Side chain choices in a minibinder for a Runella BlaI/MecI/CopY family regulator

The most distinctive residue at this site is a target lysine, which the starting binder meets through a salt bridge, hydrogen bonds and aromatic packing. It belongs to a BlaI/MecI/CopY family transcriptional regulator from Runella, and it lies on a mostly helical surface that mixes hydrophobic and charged residues. The binder is a 93-residue miniprotein that faces this surface mainly with helices 1 and 2. Every verdict on binding is a prediction from a modeled interface, with structures and outcomes computed rather than measured.

Target sequence: MRELTKAEQEIMQILWDLEKGVVWDVIEHLPEPKPAYNTVSTFIRILEQKGFIDHRAISGKTYEYFPIVSKEDYRAYEANKLVDNYFEGSLKELVSFFVQDKNISLQDADEIIKMLKR

Starting binder: SPPSPEAQREMRLALSLIERFAGHAEGRLDQARASGDPDERRELLRKARKDDIGARLLIVLLRGEAGDDANLSPAQRAAIRRVEAVHDELAGE

Each design is made from the best one so far, the incumbent, and compared with it. Mutations are always in the binder, and they carry forward only when a design becomes the incumbent.

Design 1. Asp51Leu and Arg56Lys both sit in helix 2. Asp51 forms a salt bridge with target Lys102, the lysine just described, while Arg56 only grazes target Leu82. Incorporating the pair is predicted to reduce affinity sharply. The model cannot place this variant reliably, so there are no new contacts to read. Losing the salt bridge looks more serious than exchanging one positive residue for another, but this design cannot separate the two.

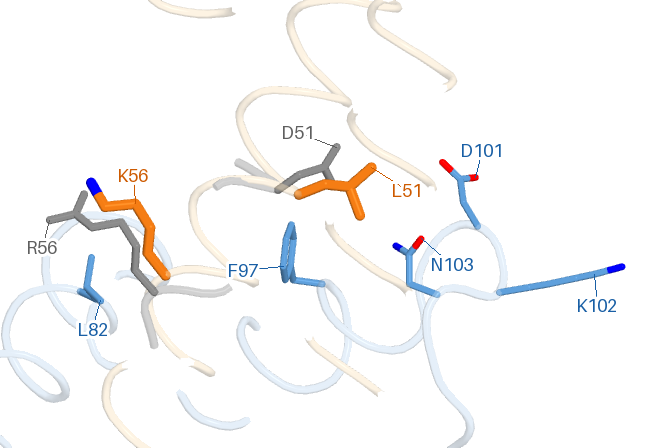
Asp51Leu and Arg56Lys, with old side chains in gray, new ones in orange, and target residues including Leu82, Asp101 and Lys102 in blue. Each close-up shows one of several predicted models, with close polar atoms joined by dashes; the text follows the consensus of the predictions, so the two can differ.

Design 2. Glu65Leu replaces a helix 2 glutamate that rests against target Met115 and pairs with target Arg118. If it goes ahead, the incumbent is expected to remain the better binder. No dependable bound structure emerges. Leucine could in principle lie against a methionine, but it cannot form a salt bridge, which is the likely cost.

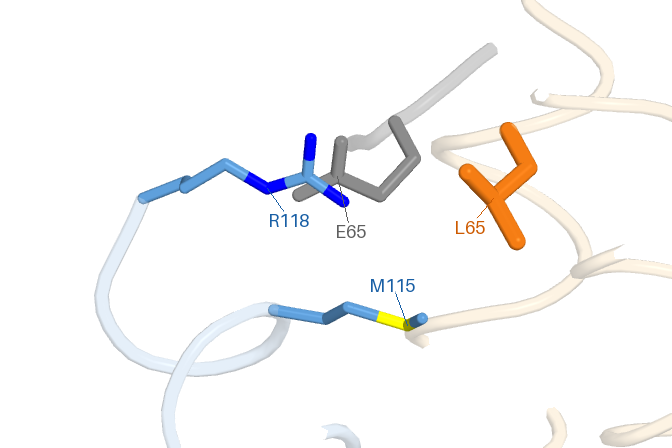
Glu65Leu beside target Met115 and Arg118.

Design 3. Val60Ile adds a carbon to a helix 2 side chain that contacts target Arg75, Glu78 and Ala79. Built from the incumbent, this variant is predicted to be the stronger binder, and it takes over. Ile60 touches the same residues. It probably fills the space against the target helix more fully while keeping valine's branched, nonpolar character.

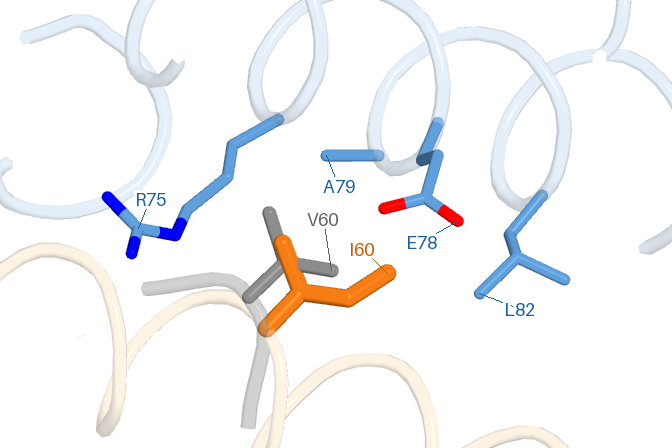
Val60Ile with target Arg75, Glu78, Ala79 and Leu82.

Design 4. Arg20Ile, in helix 1, removes a side chain that hydrogen bonds to the backbone of target Lys102. The mutation hurts predicted binding. Ile20 makes no lasting contact with the target. Being short and nonpolar, it apparently offers nothing in exchange for the bond that arginine makes in this incumbent.

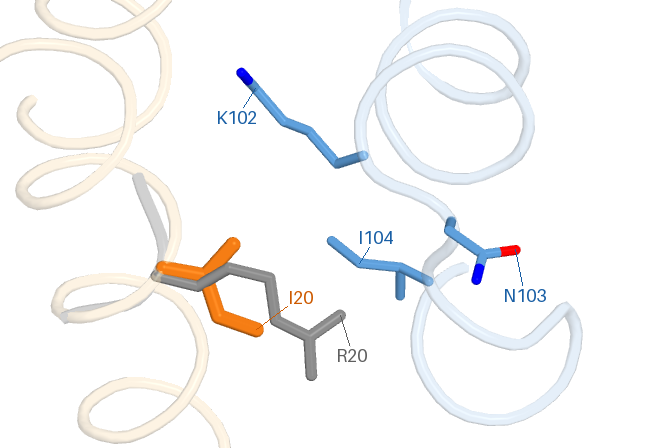
Arg20Ile near target Lys102, Asn103 and Ile104.

Design 5. Phe21Ala comes with Leu57Gln. Phe21, in helix 1, nestles among target Phe97, Phe98, Lys102 and Ile104, and Leu57, in helix 2, meets target Ala79 and Leu94. If both mutations are made, binding is expected to be far poorer. The variant has no trustworthy pose. Removing a ring may leave a cavity, and glutamine may bury a polar amide without partners, so either could be responsible.

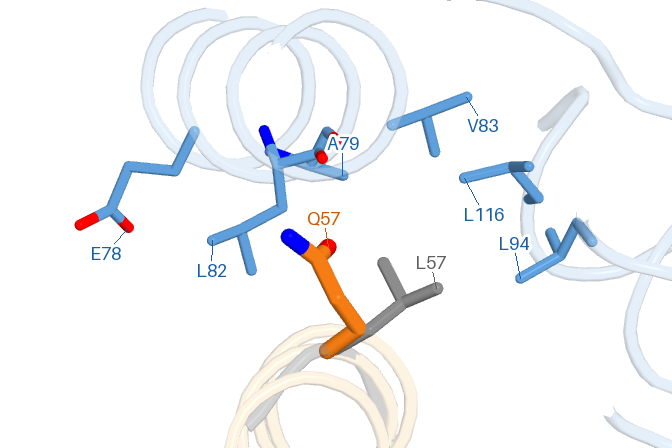
Leu57Gln, with the variant laid onto the earlier design's pose, among target Ala79, Leu82, Leu94 and Leu116.

Design 6. Leu61Phe puts an aromatic ring where a helix 2 leucine lies against target Met115 and Leu116. Incorporating it is predicted to reduce affinity greatly, and the binder's placement becomes uncertain. Both side chains are hydrophobic, so the likely problem is shape: a broad, rigid ring may not fit the space that leucine occupies.

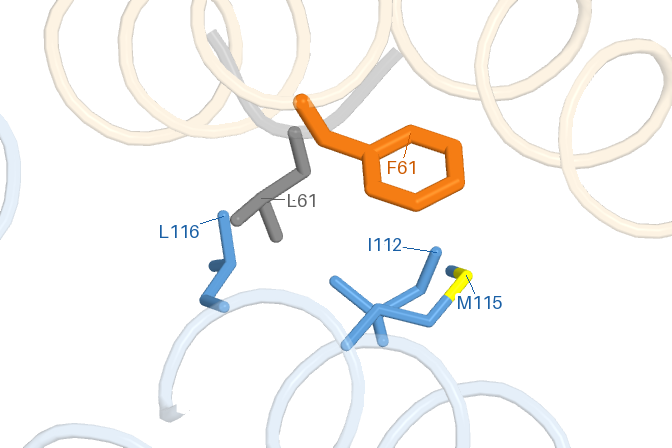
Leu61Phe with target Ile112, Met115 and Leu116.

Design 7. Glu10Trp changes a helix 1 residue that forms a salt bridge with target Arg118 and touches target Met115 and the like-charged Glu111. With this mutation, the incumbent stays ahead in predicted binding. Trp10 keeps only the Met115 contact, and binder Leu13 loses touch with target Ile112. Any relief from charge repulsion seems too small to pay for the lost salt bridge and packing.

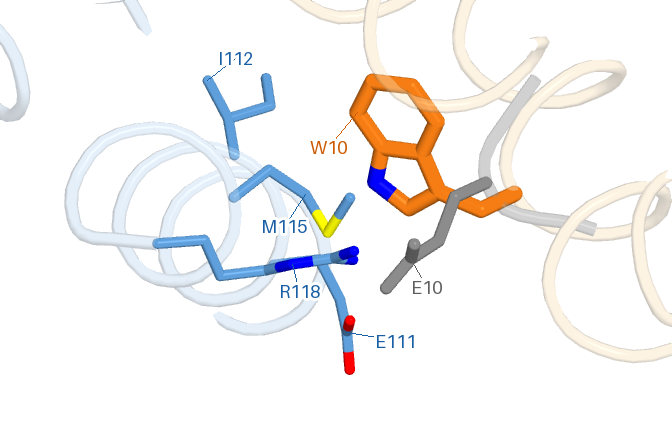
Glu10Trp with target Glu111, Ile112, Met115 and Arg118.

Design 8. Asp51Leu now appears alone, removing the helix 2 carboxylate that pairs with target Lys102 and sits near target Asp101. The variant is modeled as a much weaker binder than the incumbent, with no reliable pose. This mutation is therefore enough for a large predicted loss without Arg56Lys. The attraction to Lys102 probably outweighs any repulsion from Asp101.

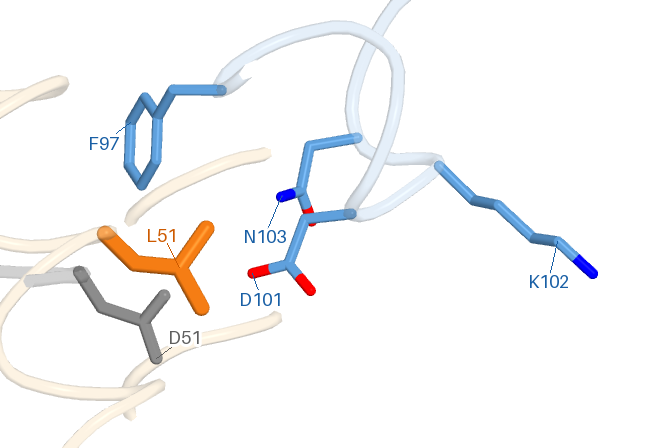
Asp51Leu near target Phe97, Asp101, Lys102 and Asn103.

Design 9. Glu65Phe is paired with Gly67His. Glu65 contacts target Met115 and Arg118, and Gly67, in the loop after helix 2, makes a backbone hydrogen bond to target Lys71. Together they badly hurt predicted binding, and the model settles on no convincing complex. Loss of the Arg118 salt bridge would fit design 2, though replacing a flexible loop glycine could add strain of its own.

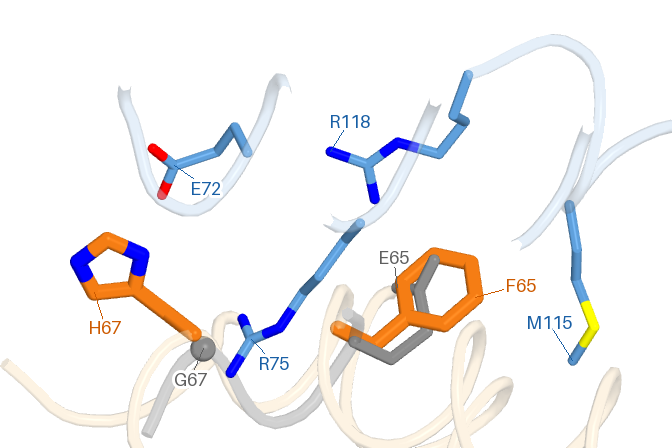
Glu65Phe and Gly67His with target Glu72, Arg75, Met115 and Arg118.

Design 10. Arg20Phe puts a ring in place of the helix 1 arginine that reaches the backbone of target Lys102. If it is made, binding is expected to be far poorer. There is no dependable pose to inspect. Like isoleucine, phenylalanine cannot supply the hydrogen bond, but the contacts do not explain why it fares so much worse.

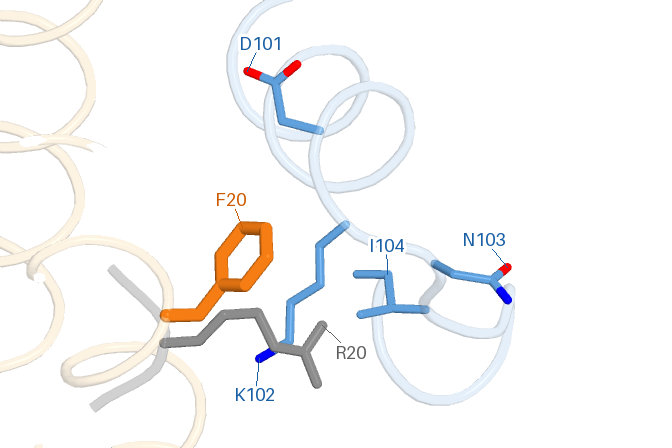
Arg20Phe beside target Asp101, Lys102, Asn103 and Ile104.

Design 11. Glu6Asn and Glu10Asp shorten two helix 1 glutamates, each paired with target Arg118 and close to target Glu111. Incorporating both is predicted to leave affinity about the same, so the incumbent stays. Asn6 has no steady contact, while Asp10 keeps the salt bridge and still touches target Met115. An acid at position 10 may be enough on this helix, leaving Glu6 dispensable.

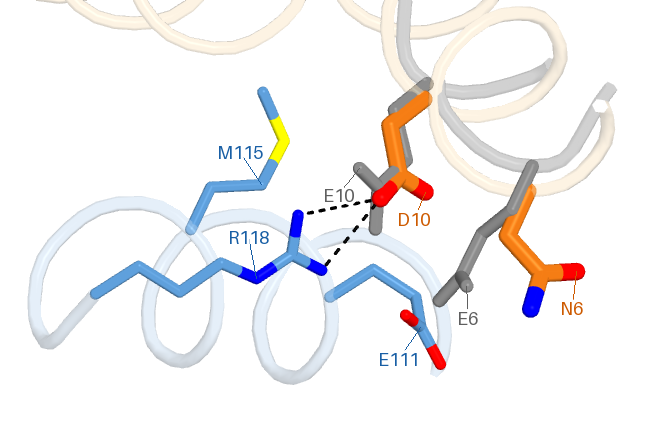
Glu6Asn and Glu10Asp with target Glu111, Met115 and Arg118.

Design 12. Lys50Val and Gly54Met lie a turn apart in helix 2. Lys50 leans on target Phe87 and Phe97, and Gly54 just brushes Phe97. If the pair goes ahead, the incumbent is predicted to be the better binder by a wide margin. The variant cannot be placed with confidence. Valine may lack lysine's reach, or methionine may crowd a spot where glycine allows a close approach.

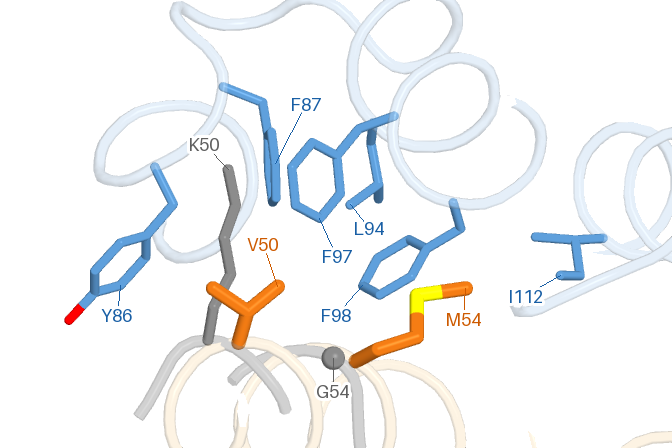
Lys50Val and Gly54Met among target Tyr86, Phe87, Leu94, Phe97 and Phe98.

Design 13. Phe21Arg and Glu65Asn alter the helix 1 ring that sits against target Phe97, Phe98, Lys102 and Ile104, and the helix 2 acid that pairs with target Arg118. The resulting variant is computed to be much the weaker binder, and its bound position is unresolved. Arginine would bring positive charge among hydrophobic groups and next to Lys102, while asparagine gives up a salt bridge. Their shares of the loss are unknown.

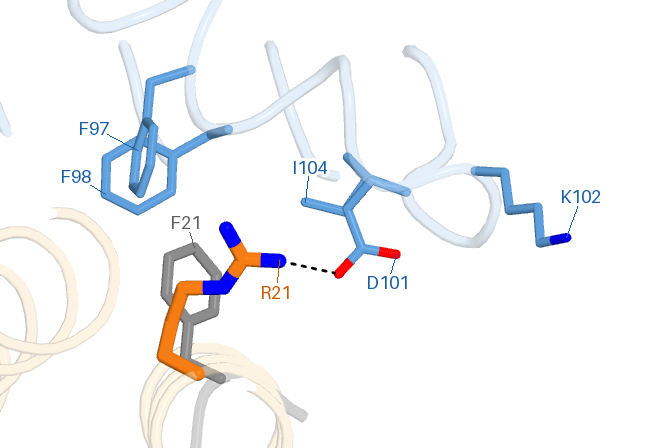
Phe21Arg with target Phe97, Phe98, Asp101, Lys102 and Ile104.

Design 14. Leu17Trp enlarges a helix 1 residue tucked against target Ile104 and Ile112. The mutation severely hurts modeled binding, and no credible pose results. The indole is probably too bulky for this space, echoing the aromatic replacement of binder Leu61.

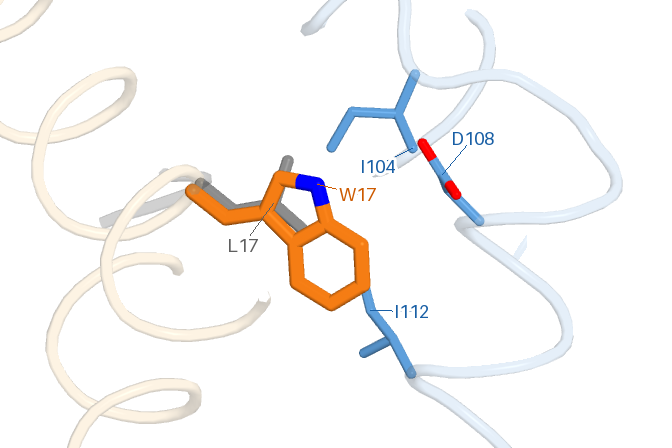
Leu17Trp with target Ile104, Asp108 and Ile112.

Design 15. Arg9Tyr accompanies Lys50Leu. Arg9, in helix 1, has no stable target contact, whereas Lys50 lies against target Phe87 and Phe97. With both made, binding is expected to be poorer. Tyr9 picks up target Glu111, and Leu50 retains Phe97 but loses Phe87. That lost contact is a plausible cause, although the tyrosine's own effect cannot be separated here.

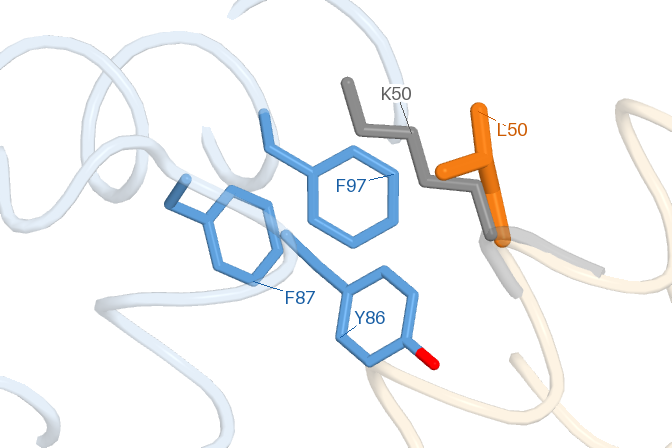
Lys50Leu beside target Tyr86, Phe87 and Phe97.

Design 16. Ala14Leu and His24Ser are both in helix 1. Ala14 makes no consistent contact, while His24 touches target Lys102 and hydrogen bonds to it. Incorporating the pair is predicted to boost affinity, and both join Ile60 in the new incumbent. Leu14 reaches target Met115 and Ser24 preserves the hydrogen bond, although binder Leu13 and Glu65 lose their packing against target Ile112 and Met115, respectively. Better hydrophobic cover for Met115 may help, as may a smaller partner for Lys102, but neither mutation is tested alone.

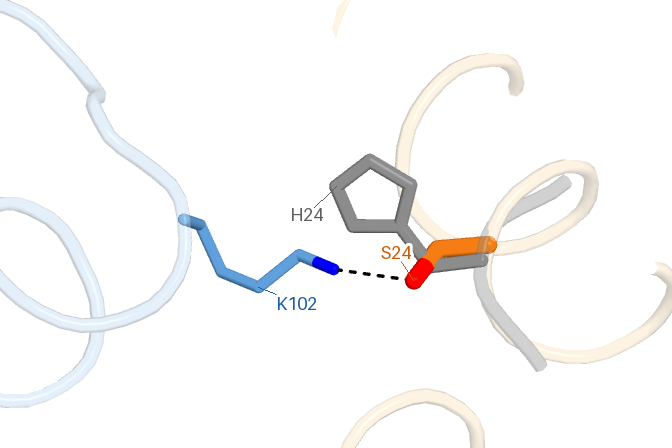
His24Ser next to target Lys102.

Design 17. Lys50Leu is made by itself, replacing the helix 2 lysine that spans target Phe87 and Phe97. If it goes ahead, the incumbent is expected to remain the better binder. Leu50 again touches only Phe97. Lysine's long, flexible hydrocarbon stem seems to reach both rings in a way leucine cannot, so a more hydrophobic residue need not suit an aromatic patch better.

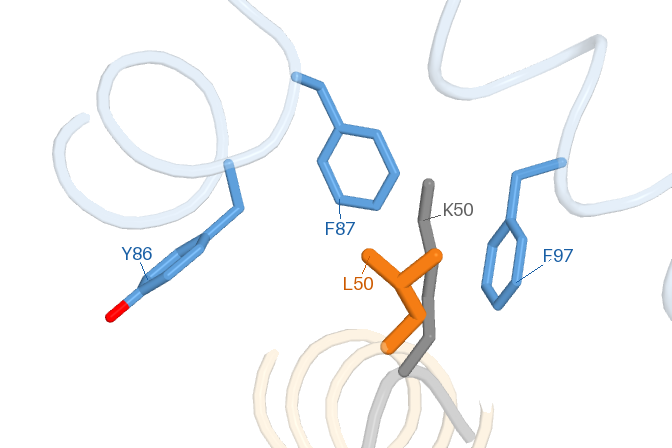
Lys50Leu with target Tyr86, Phe87 and Phe97.

Design 18. Arg20Pro replaces a helix 1 arginine that, in the current incumbent, only skims target Lys102, Asn103 and Ile104. The variant is predicted to be neither clearly stronger nor weaker, and it is not kept. Pro20 has no steady contact, while binder Glu65 regains its packing against target Met115. Arginine may contribute less here than in the incumbent of designs 4 and 10. Still, proline usually disturbs a helix, and the contacts do not fully explain this tolerance.

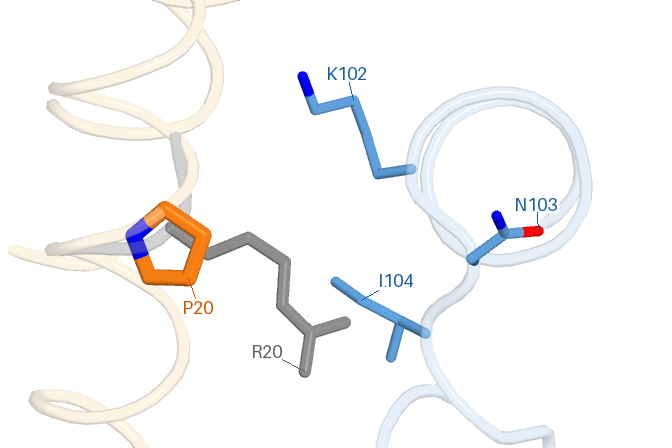
Arg20Pro near target Lys102, Asn103 and Ile104.

Design 19. Ile53Ala trims a helix 2 side chain that rests on target Tyr86. The mutation helps predicted binding and is kept. Ala53 still touches Tyr86, binder Arg56 now settles against target Leu82, and binder Arg63 stops packing against target Arg75. The smaller residue may let the helix seat a little differently, and alanine's preference for helices could also contribute.

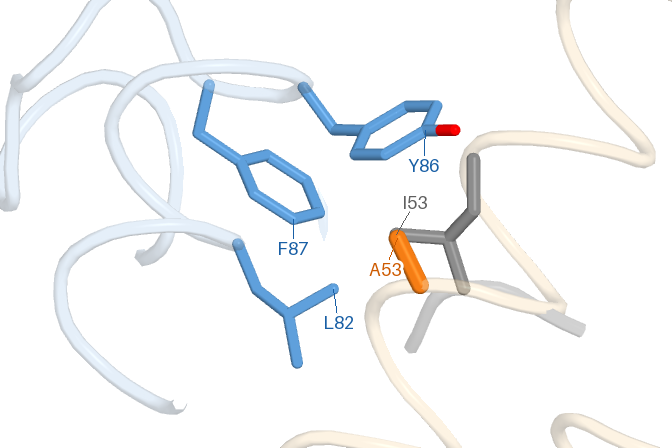
Ile53Ala with target Leu82, Tyr86 and Phe87.

The best design overall is design 19, which carries Ala14Leu, His24Ser, Ile53Ala and Val60Ile. It ranks far above the start in predicted binding, and its interface is modeled with confidence.

Final binder: SPPSPEAQREMRLLLSLIERFAGSAEGRLDQARASGDPDERRELLRKARKDDAGARLLIILLRGEAGDDANLSPAQRAAIRRVEAVHDELAGE

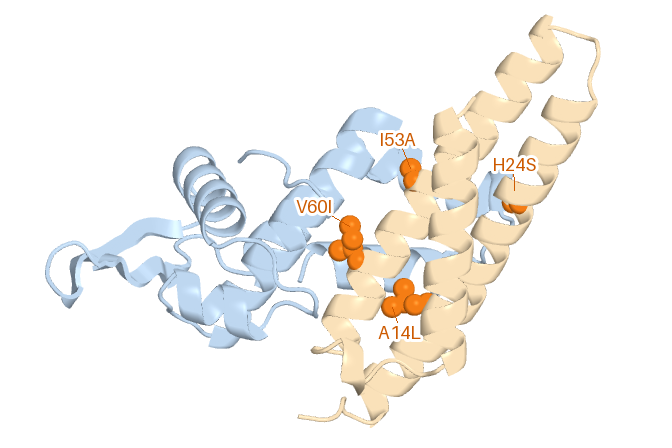
The whole final complex, with the target in pale blue, the binder in pale orange and the side chains that differ from the start as orange spheres.

So what does this target want? The predictions favor a hydrophobic center with closely fitted side chains. Binder Leu17 meets target Ile104 and Ile112, and binder Leu61 meets target Met115 and Leu116. Binder Phe21 and Leu57 extend that center toward target Phe97, Phe98 and Leu94, though the evidence for them comes only from paired mutations. Around it, the models prefer isoleucine to valine at position 60, alanine to isoleucine at 53, lysine to leucine at 50, and Leu14 together with Ser24.

The predictions also favor acids facing the target's positive charges: Asp51 for target Lys102, and Glu65 plus an acid at position 10 for target Arg118. Glu6 appears optional. Arginine is a reasonable choice at position 20, where it bonds to the backbone of target Lys102 in the final model, although proline roughly matches it in one background. The moves to avoid are trading those key acids for hydrophobic residues, putting bulky aromatics at positions 17, 20 or 61 and, less certainly, bringing polar or charged groups into the hydrophobic center.